The binder covers a largely helical patch on its target, protein-N(pi)-phosphohistidine--D-fructose phosphotransferase from Enterobacteriaceae, where hydrophobic side chains lie beside a group of glutamates. Every structure and binding outcome described here is a computational prediction, not a measurement.

Target sequence: MESSLRIVAITNCPAGIAHTYMVAEALEQKARSLGHTIKVETQGSSGVENRLSSEEIAAADYVILATGRGLSGDDRARFAGKKVYEIAISQALKNIDQIFSELPTNSQLFAADSGVKPWQTGSAKR

Starting design, an 83-residue minibinder: SIEEEVRALAREVARMAAEEVGLDEGEAERELTEAFRDFSEELTIDEMREVAKEAVRYAKENKLSLKFFMLLLRRMLKVEAAQ

The predicted pose of the binder on its target:
Amino acid sequence: MESSLRIVAITNCPAGIAHTYMVAEALEQKARSLGHTIKVETQGSSGVENRLSSEEIAAADYVILATGRGLSGDDRARFAGKKVYEIAISQALKNIDQIFSELPTNSQLFAADSGVKPWQTGSAKR
Amino acid sequence: SIEEEVRALAREVARMAAEEVGLDEGEAERELTEAFRDFSEELTIDEMREVAKEAVRYAKENKLSLKFFMLLLRRMLKVEAAQ
């Protein structure tokens, strides 16, 4: 345990809130067992719980997105410039250990582009 | 006392979990006691009971293991306490 990481996460699931909650709790328990700090935002049909602040995101070493739906463009933009690990929520519970072991190698740096949504205008213009 | 009420609630819910979901009653009671104790300063016994009944219903419908049931329940308690 040579480093303590600061982690933020989002979970959501189109099939209902229970899976979102189970994954959120599993991520939290695993991170704490490894000596990390974590805050997990859950997104459900009735709204967002435990919403991540811009300060919390800026301080994070990694972002975990365990989602069953993609994030809106505005939600994805919150993580511009961060190292982001993405996994389908259906795979998250059985792979909790793997998520944390792969954070350094399988996280991608999210683009900090000038607010142009990458899928609305085509990425070919560069 | 609150501790006595927490233990009684844990026994009650553990019986439901054993009867409805097939979970091991002894292990469930120990896990539930700890969880309810952790939230007893933030939630009333009645609030915790209602959350637990909903969690048992979901666990029954989806045949959750004790581990997954406790993950669900603990998060549901955290959400309730934040309200």
């Amino acid at each position: 345990m040579e480093s303590s990481l600061r982690i933020v996460a989002i979970t959501n699931c189109p099939a209902g809130i229970a899976h979102t909650y189970m994954v959120a709790e599993a991520l939290e328990q695993k991170a704490r067992s490894l000596g990390h700090t974590i805050k997990v935002e859950t997104q459900g049909s009735s709204g967002v719980e435990n919403r991540l602040s811009s300060e919390e995101i800026a301080a994070a070493d990694y972002v975990i997105l365990a989602t069953g739906r993609g994030l809106s463009g505005d939600d994805r933009a919150r993580f511009a410039g961060k190292k982001v690990y993405e996994i389908a929520i259906s795979q998250a519970l059985k792979n909790i250990d793997q998520i944390f072991s792969e954070l350094p190698t399988n996280s991608q740096l999210f683009a900090a582009d000038s607010g142009v949504k990458p899928w609305q205008t085509g990425s070919a213009k560069r | 006392s609150i501790e006595e009420e927490v233990r009684a609630l844990a026994r009650e819910v553990a019986r439901m979990a054993a009867e409805e979901v097939g979970l091991d009653e002894g292990e469930a009671e120990r896990e539930l006691t700890e969880a309810f104790r952790d939230f007893s300063e933030e939630l009333t016994i009645d609030e915790m009971r209602e959350v637990a009944k909903e969690a048992v219903r979901y666990a029954k419908e989806n045949k959750l293991s004790l581990k997954f049931f406790m993950l669900l329940l603990r998060r549901m308690l955290k959400v309730e306490a934040a309200q």

At the start, the binder's fourth helix makes most of the contacts, lying across target residues Y21, M22 and E25. Its third helix and the connecting loop reach target A18 and M22. Each variant is built on the running best and compared with it.

The first variant is Y58H, in the binder's third helix, and the modelled interaction gets stronger. Tyrosine rested on target A18, whereas the smaller histidine meets I17. Elsewhere, binder L72 loses contact with target A18 and M22, and binder R75 loses its salt bridge to target E25, so the contacts offer no clear reason for the gain. Y58H is carried forward.

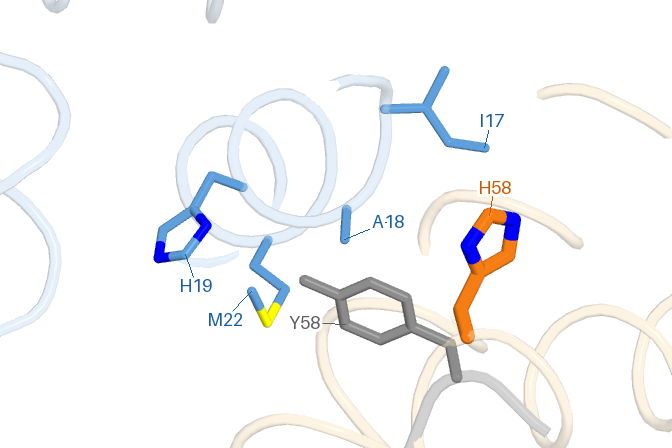
Y58H near target I17, A18, H19 and M22, with the old side chain gray, the new one orange and the target's residues blue. Here and below, any dashes link polar atoms that lie close in one sampled model; a bond that most other predictions lack is treated as absent in the text.

With L64V+K78E, predicted binding is far weaker. Loop residue L64 touched target M22, and K78 in the fourth helix formed salt bridges with target E25 and E28. The variant cannot be placed reliably. Charge repulsion is a plausible cause, but the shorter valine may also contribute.

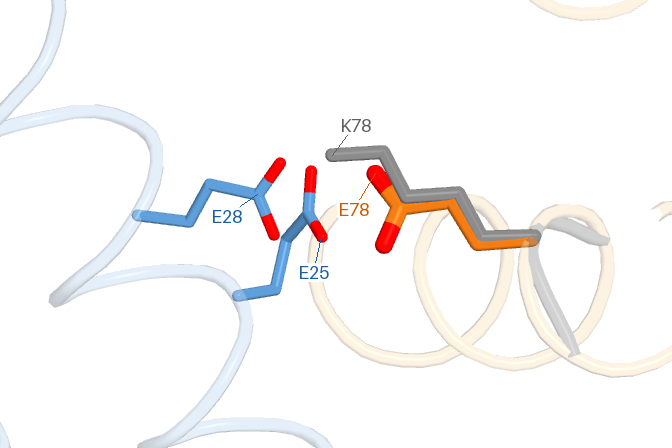
K78E beside target E25 and E28, with the variant laid onto the earlier design's pose.

H58Q+R75W comes out ahead in the prediction. Glutamine only grazes target I17 and A18. In the fourth helix, tryptophan gives up arginine's salt bridge to target E28 and hydrogen bond to the V40 backbone, but spreads across Y21, A24, E25, E28, V40 and T42. That broad packing could explain the gain, although the two changes are not separated here. Both enter the running best.

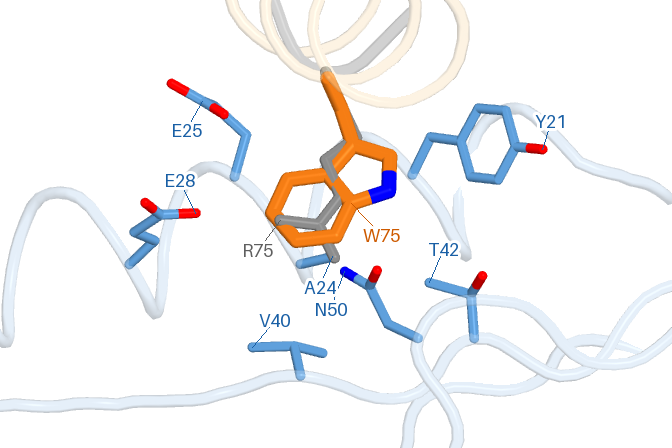
R75W among target Y21, A24, E25, E28, V40 and T42.

L72F, also in the fourth helix, makes the modelled interaction much weaker. Leucine lay against target Y21, and phenylalanine touches both Y21 and M22. The added contact brings no benefit, perhaps because the rigid ring fits this space poorly.

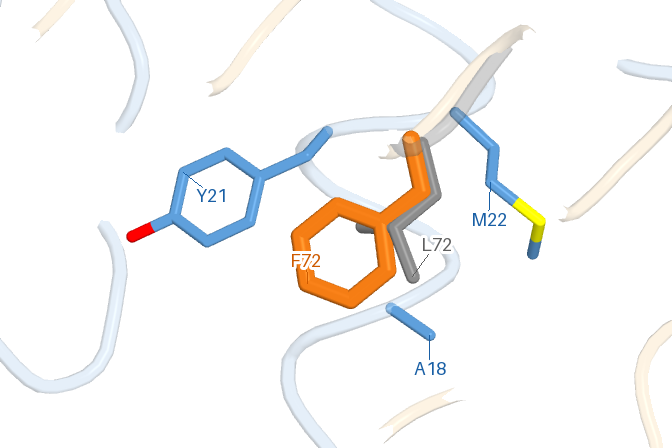
L72F next to target A18, Y21 and M22.

One position earlier, L71D falls far behind in the prediction. Leucine nestled against target M22, E25 and A26, while the aspartate variant has no dependable placement. A short, charged side chain would probably lose that hydrophobic packing and repel E25.

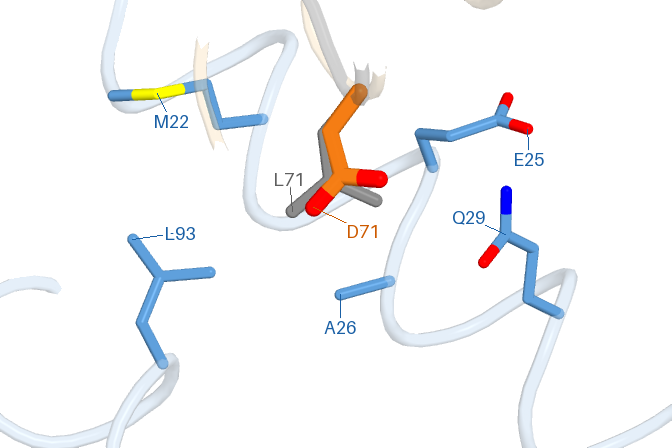
L71D near target M22, E25 and A26, overlaid on the earlier design's pose.

Predicted binding is also much weaker with L71V, and again the binder's position is uncertain. Valine is hydrophobic, so unwanted charge cannot be the whole story at this site. It may be too short to reach leucine's partners, and its branching close to the backbone suits a helix less well.

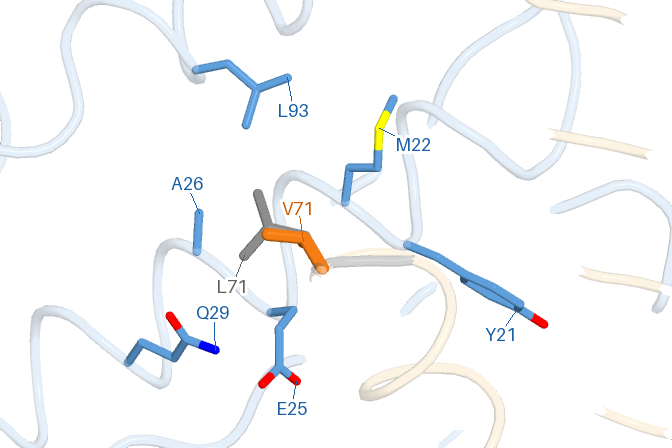
L71V near target M22, E25 and A26, shown in the earlier design's pose.

For L71M, the modelled interaction weakens sharply. Methionine keeps the contacts with target M22 and E25 but misses A26. Together, these substitutions suggest that the site depends on leucine's particular shape as well as its hydrophobicity.

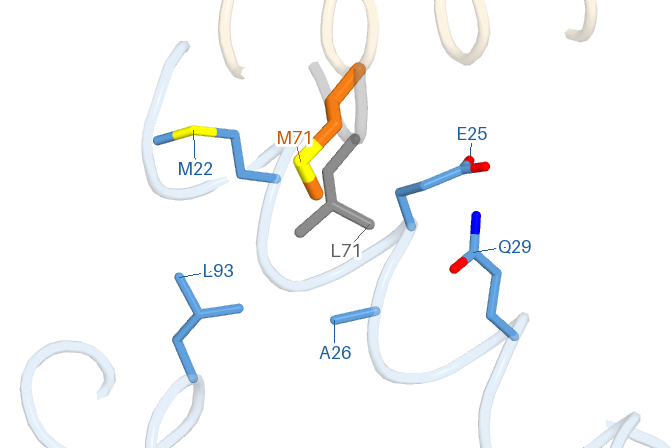
L71M facing target M22, E25 and A26.

L72E comes out far behind in the prediction. It replaces the leucine on target Y21 with a carboxylate, and no trustworthy complex emerges. Burying a charge there is probably costly. Since phenylalanine also fared poorly, a moderately sized aliphatic side chain seems the better match.

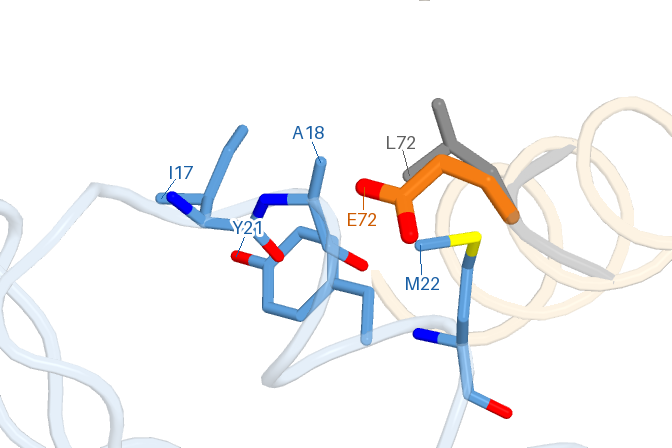
L72E near target I17, A18, Y21 and M22, superimposed on the earlier design's pose.

Late in the fourth helix, V79R gives weaker predicted binding. Valine touched target Y21 and E49. Arginine retains the Y21 contact, adds a hydrogen bond to it and forms a salt bridge with E49. However, binder W75 loses target E28 and V40, and binder M76 loses Y21. The new polar bonds apparently do not repay the disturbed packing nearby.

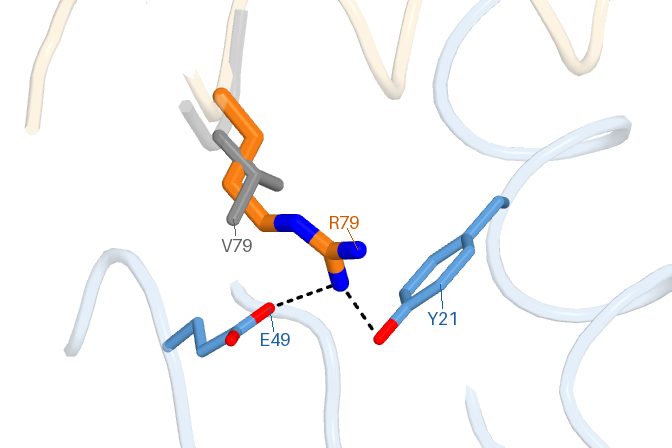
V79R with target Y21 and E49.

With R74L, the modelled interaction gets far weaker. This fourth-helix arginine lay against target E25, and without it the binder finds no reliable position. Although no salt bridge was evident, its long side chain and positive charge may suit the acidic surface better than leucine does.

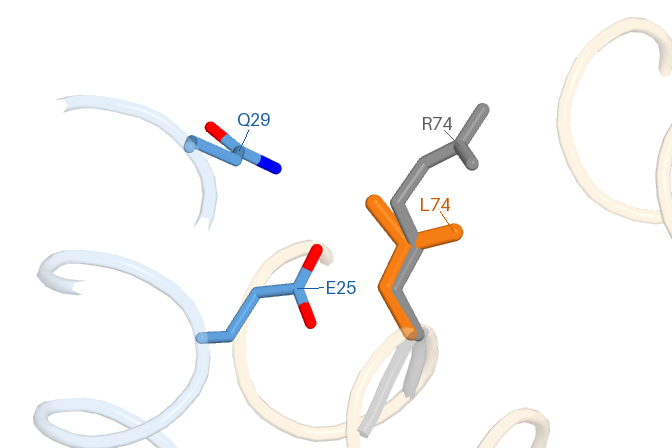
R74L near target E25 and Q29, laid onto the earlier design's pose.

N62Q+V79I leaves predicted binding about the same. In the third helix, glutamine just brushes target A18, as asparagine did, and isoleucine keeps valine's contacts with target Y21 and E49. Each change adds a carbon without finding a new partner, and neither is kept.

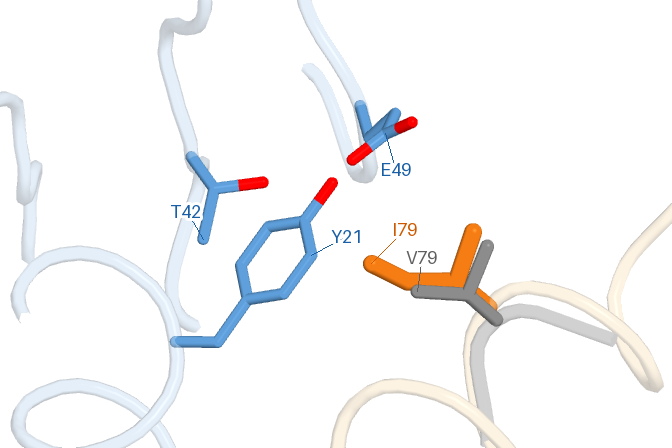
V79I beside target Y21, T42 and E49.

F68E, in the fourth helix, comes out ahead in the prediction. Glutamate lies against target M22 and L93, just as phenylalanine did. Its methylene groups could supply some packing while the carboxylate stays in water, but the contacts do not explain the improvement. F68E joins the running best.

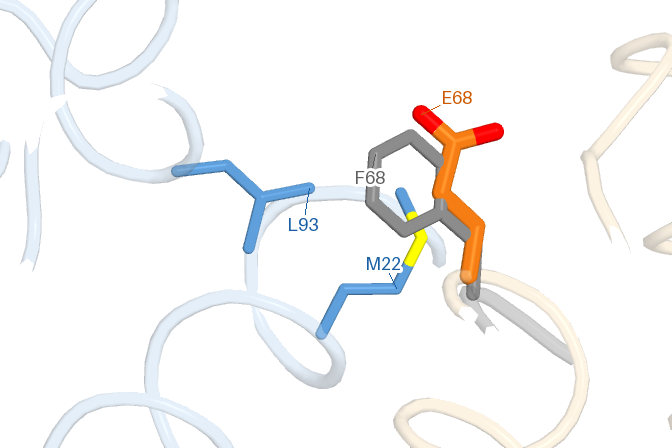
F68E against target M22 and L93.

Predicted binding is essentially unchanged by E61A. Neither side chain at this third-helix position makes a lasting contact with the target, which fits the neutral result. The running best keeps E61.

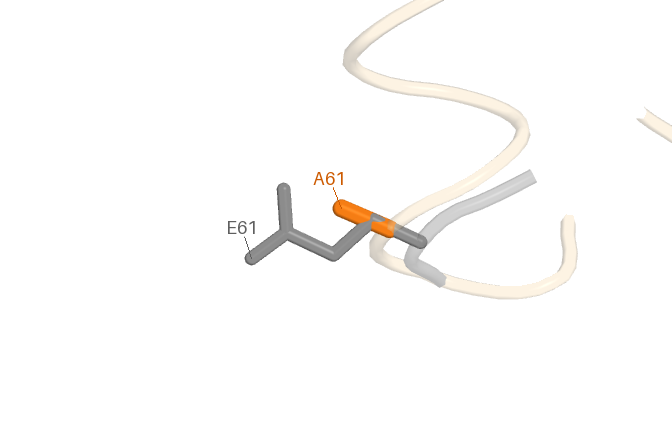
E61A, with no target residue close enough to be drawn.

W75S makes the modelled interaction much weaker. Serine touches target Y21 and hydrogen-bonds to its backbone, but abandons the rest of tryptophan's footprint. Binder E68 also loses target L93. This single change supports the inference that broad coverage at position 75 matters more than a hydrogen bond.

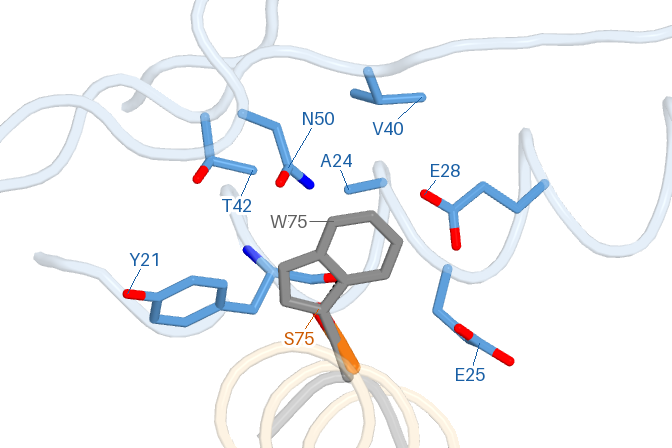
W75S near target Y21, A24, E25, E28, V40 and T42.

Q58K lands far behind in the prediction. In the running best, glutamine now sits against target I17, which lysine hardly reaches. Binder E68 loses target L93, and binder W75 loses target E28 and V40. A long, charged side chain beside this hydrophobic spot may shift the whole binder.

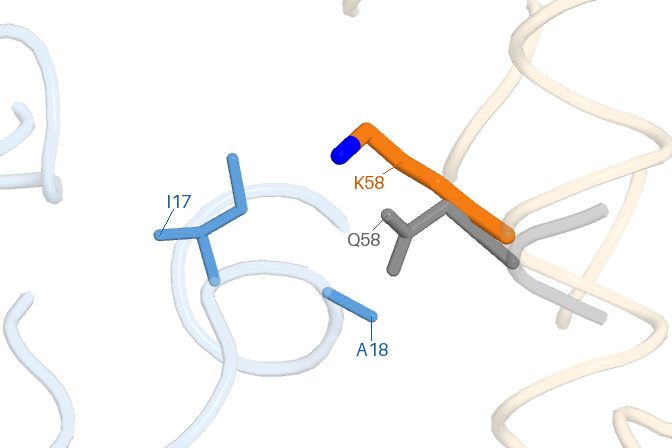
Q58K next to target I17 and A18.

With Q58S, predicted binding stays about level. Serine gives up target I17 and only skims A18, while binder L72 gains A18 and binder E68 loses target L93. Position 58 therefore seems able to do without close packing when its side chain is small and neutral. Q58 stays.

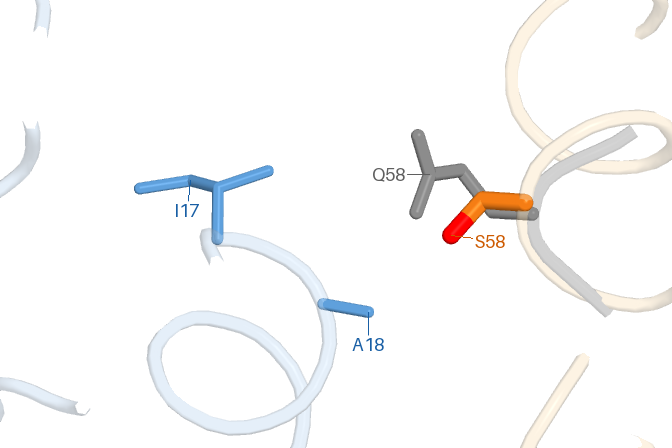
Q58S next to target I17 and A18.

For L64M+E68S, predicted binding is far weaker. Methionine preserves the loop's contact with target M22, but serine scarcely reaches M22 and L93. Position 68 may need a longer side chain, though the loop change could share the blame.

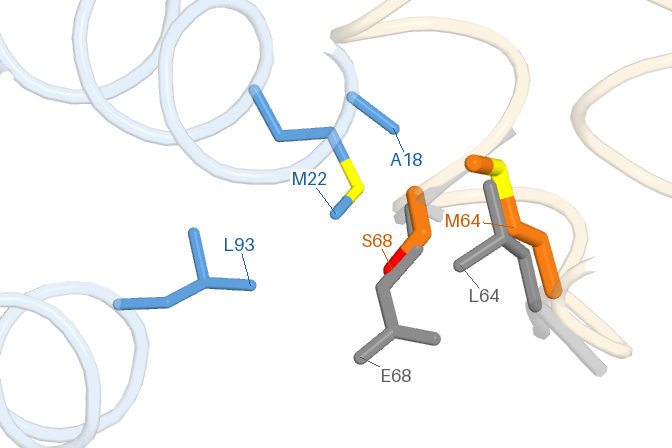
E68S and L64M near target A18, M22 and L93.

E68K+L72F comes out far behind in the prediction. Lysine keeps the contacts with target M22 and L93. Phenylalanine extends beyond target Y21 to I17 and A18, and binder Q58 loses I17. Because L72F alone already caused a large drop, this result says little about lysine at position 68.

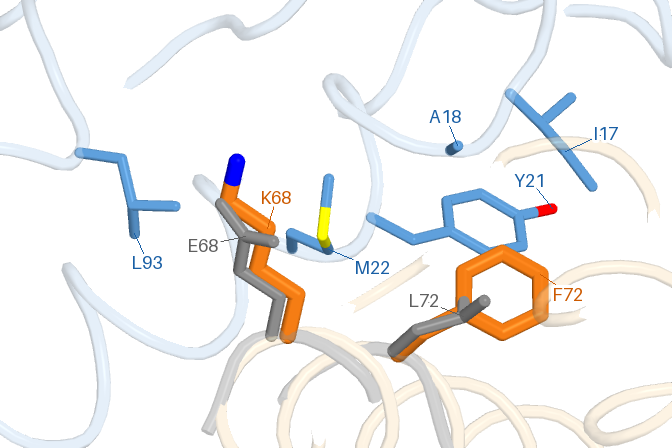
L72F and E68K among target I17, A18, Y21, M22 and L93.

The overall best design carries Y58Q+F68E+R75W relative to the start. Its predicted binding is far stronger than the starting design's, and its interface is modelled with confidence.

Final design: SIEEEVRALAREVARMAAEEVGLDEGEAERELTEAFRDFSEELTIDEMREVAKEAVRQAKENKLSLKEFMLLLRWMLKVEAAQ

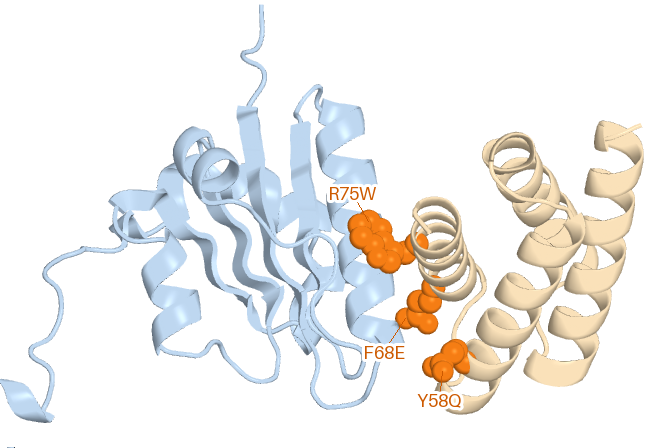
The final complex, with the target pale blue, the binder pale orange and the side chains that differ from the start as orange spheres.

For this target, the predictions favor an interface carried by the binder's fourth helix. They favor leucine at 71 against target M22, E25 and A26, leucine at 72 against Y21, and a broad tryptophan at 75 spanning from Y21 to V40 and T42. Binder R74 and K78 are best left positive beside target E25 and E28, although the evidence for K78, like that for keeping L64 on target M22, comes only from combined changes.

Around that core, the predictions favor glutamate over phenylalanine at 68, a neutral polar residue such as glutamine or serine at 58, and a compact hydrophobic residue at 79. They argue against acidic residues at 71 and 72, valine or methionine at 71, phenylalanine at 72, leucine at 74, serine at 75 and lysine at 58. They also caution against adding a salt bridge, as with arginine at 79, at the expense of neighboring packing.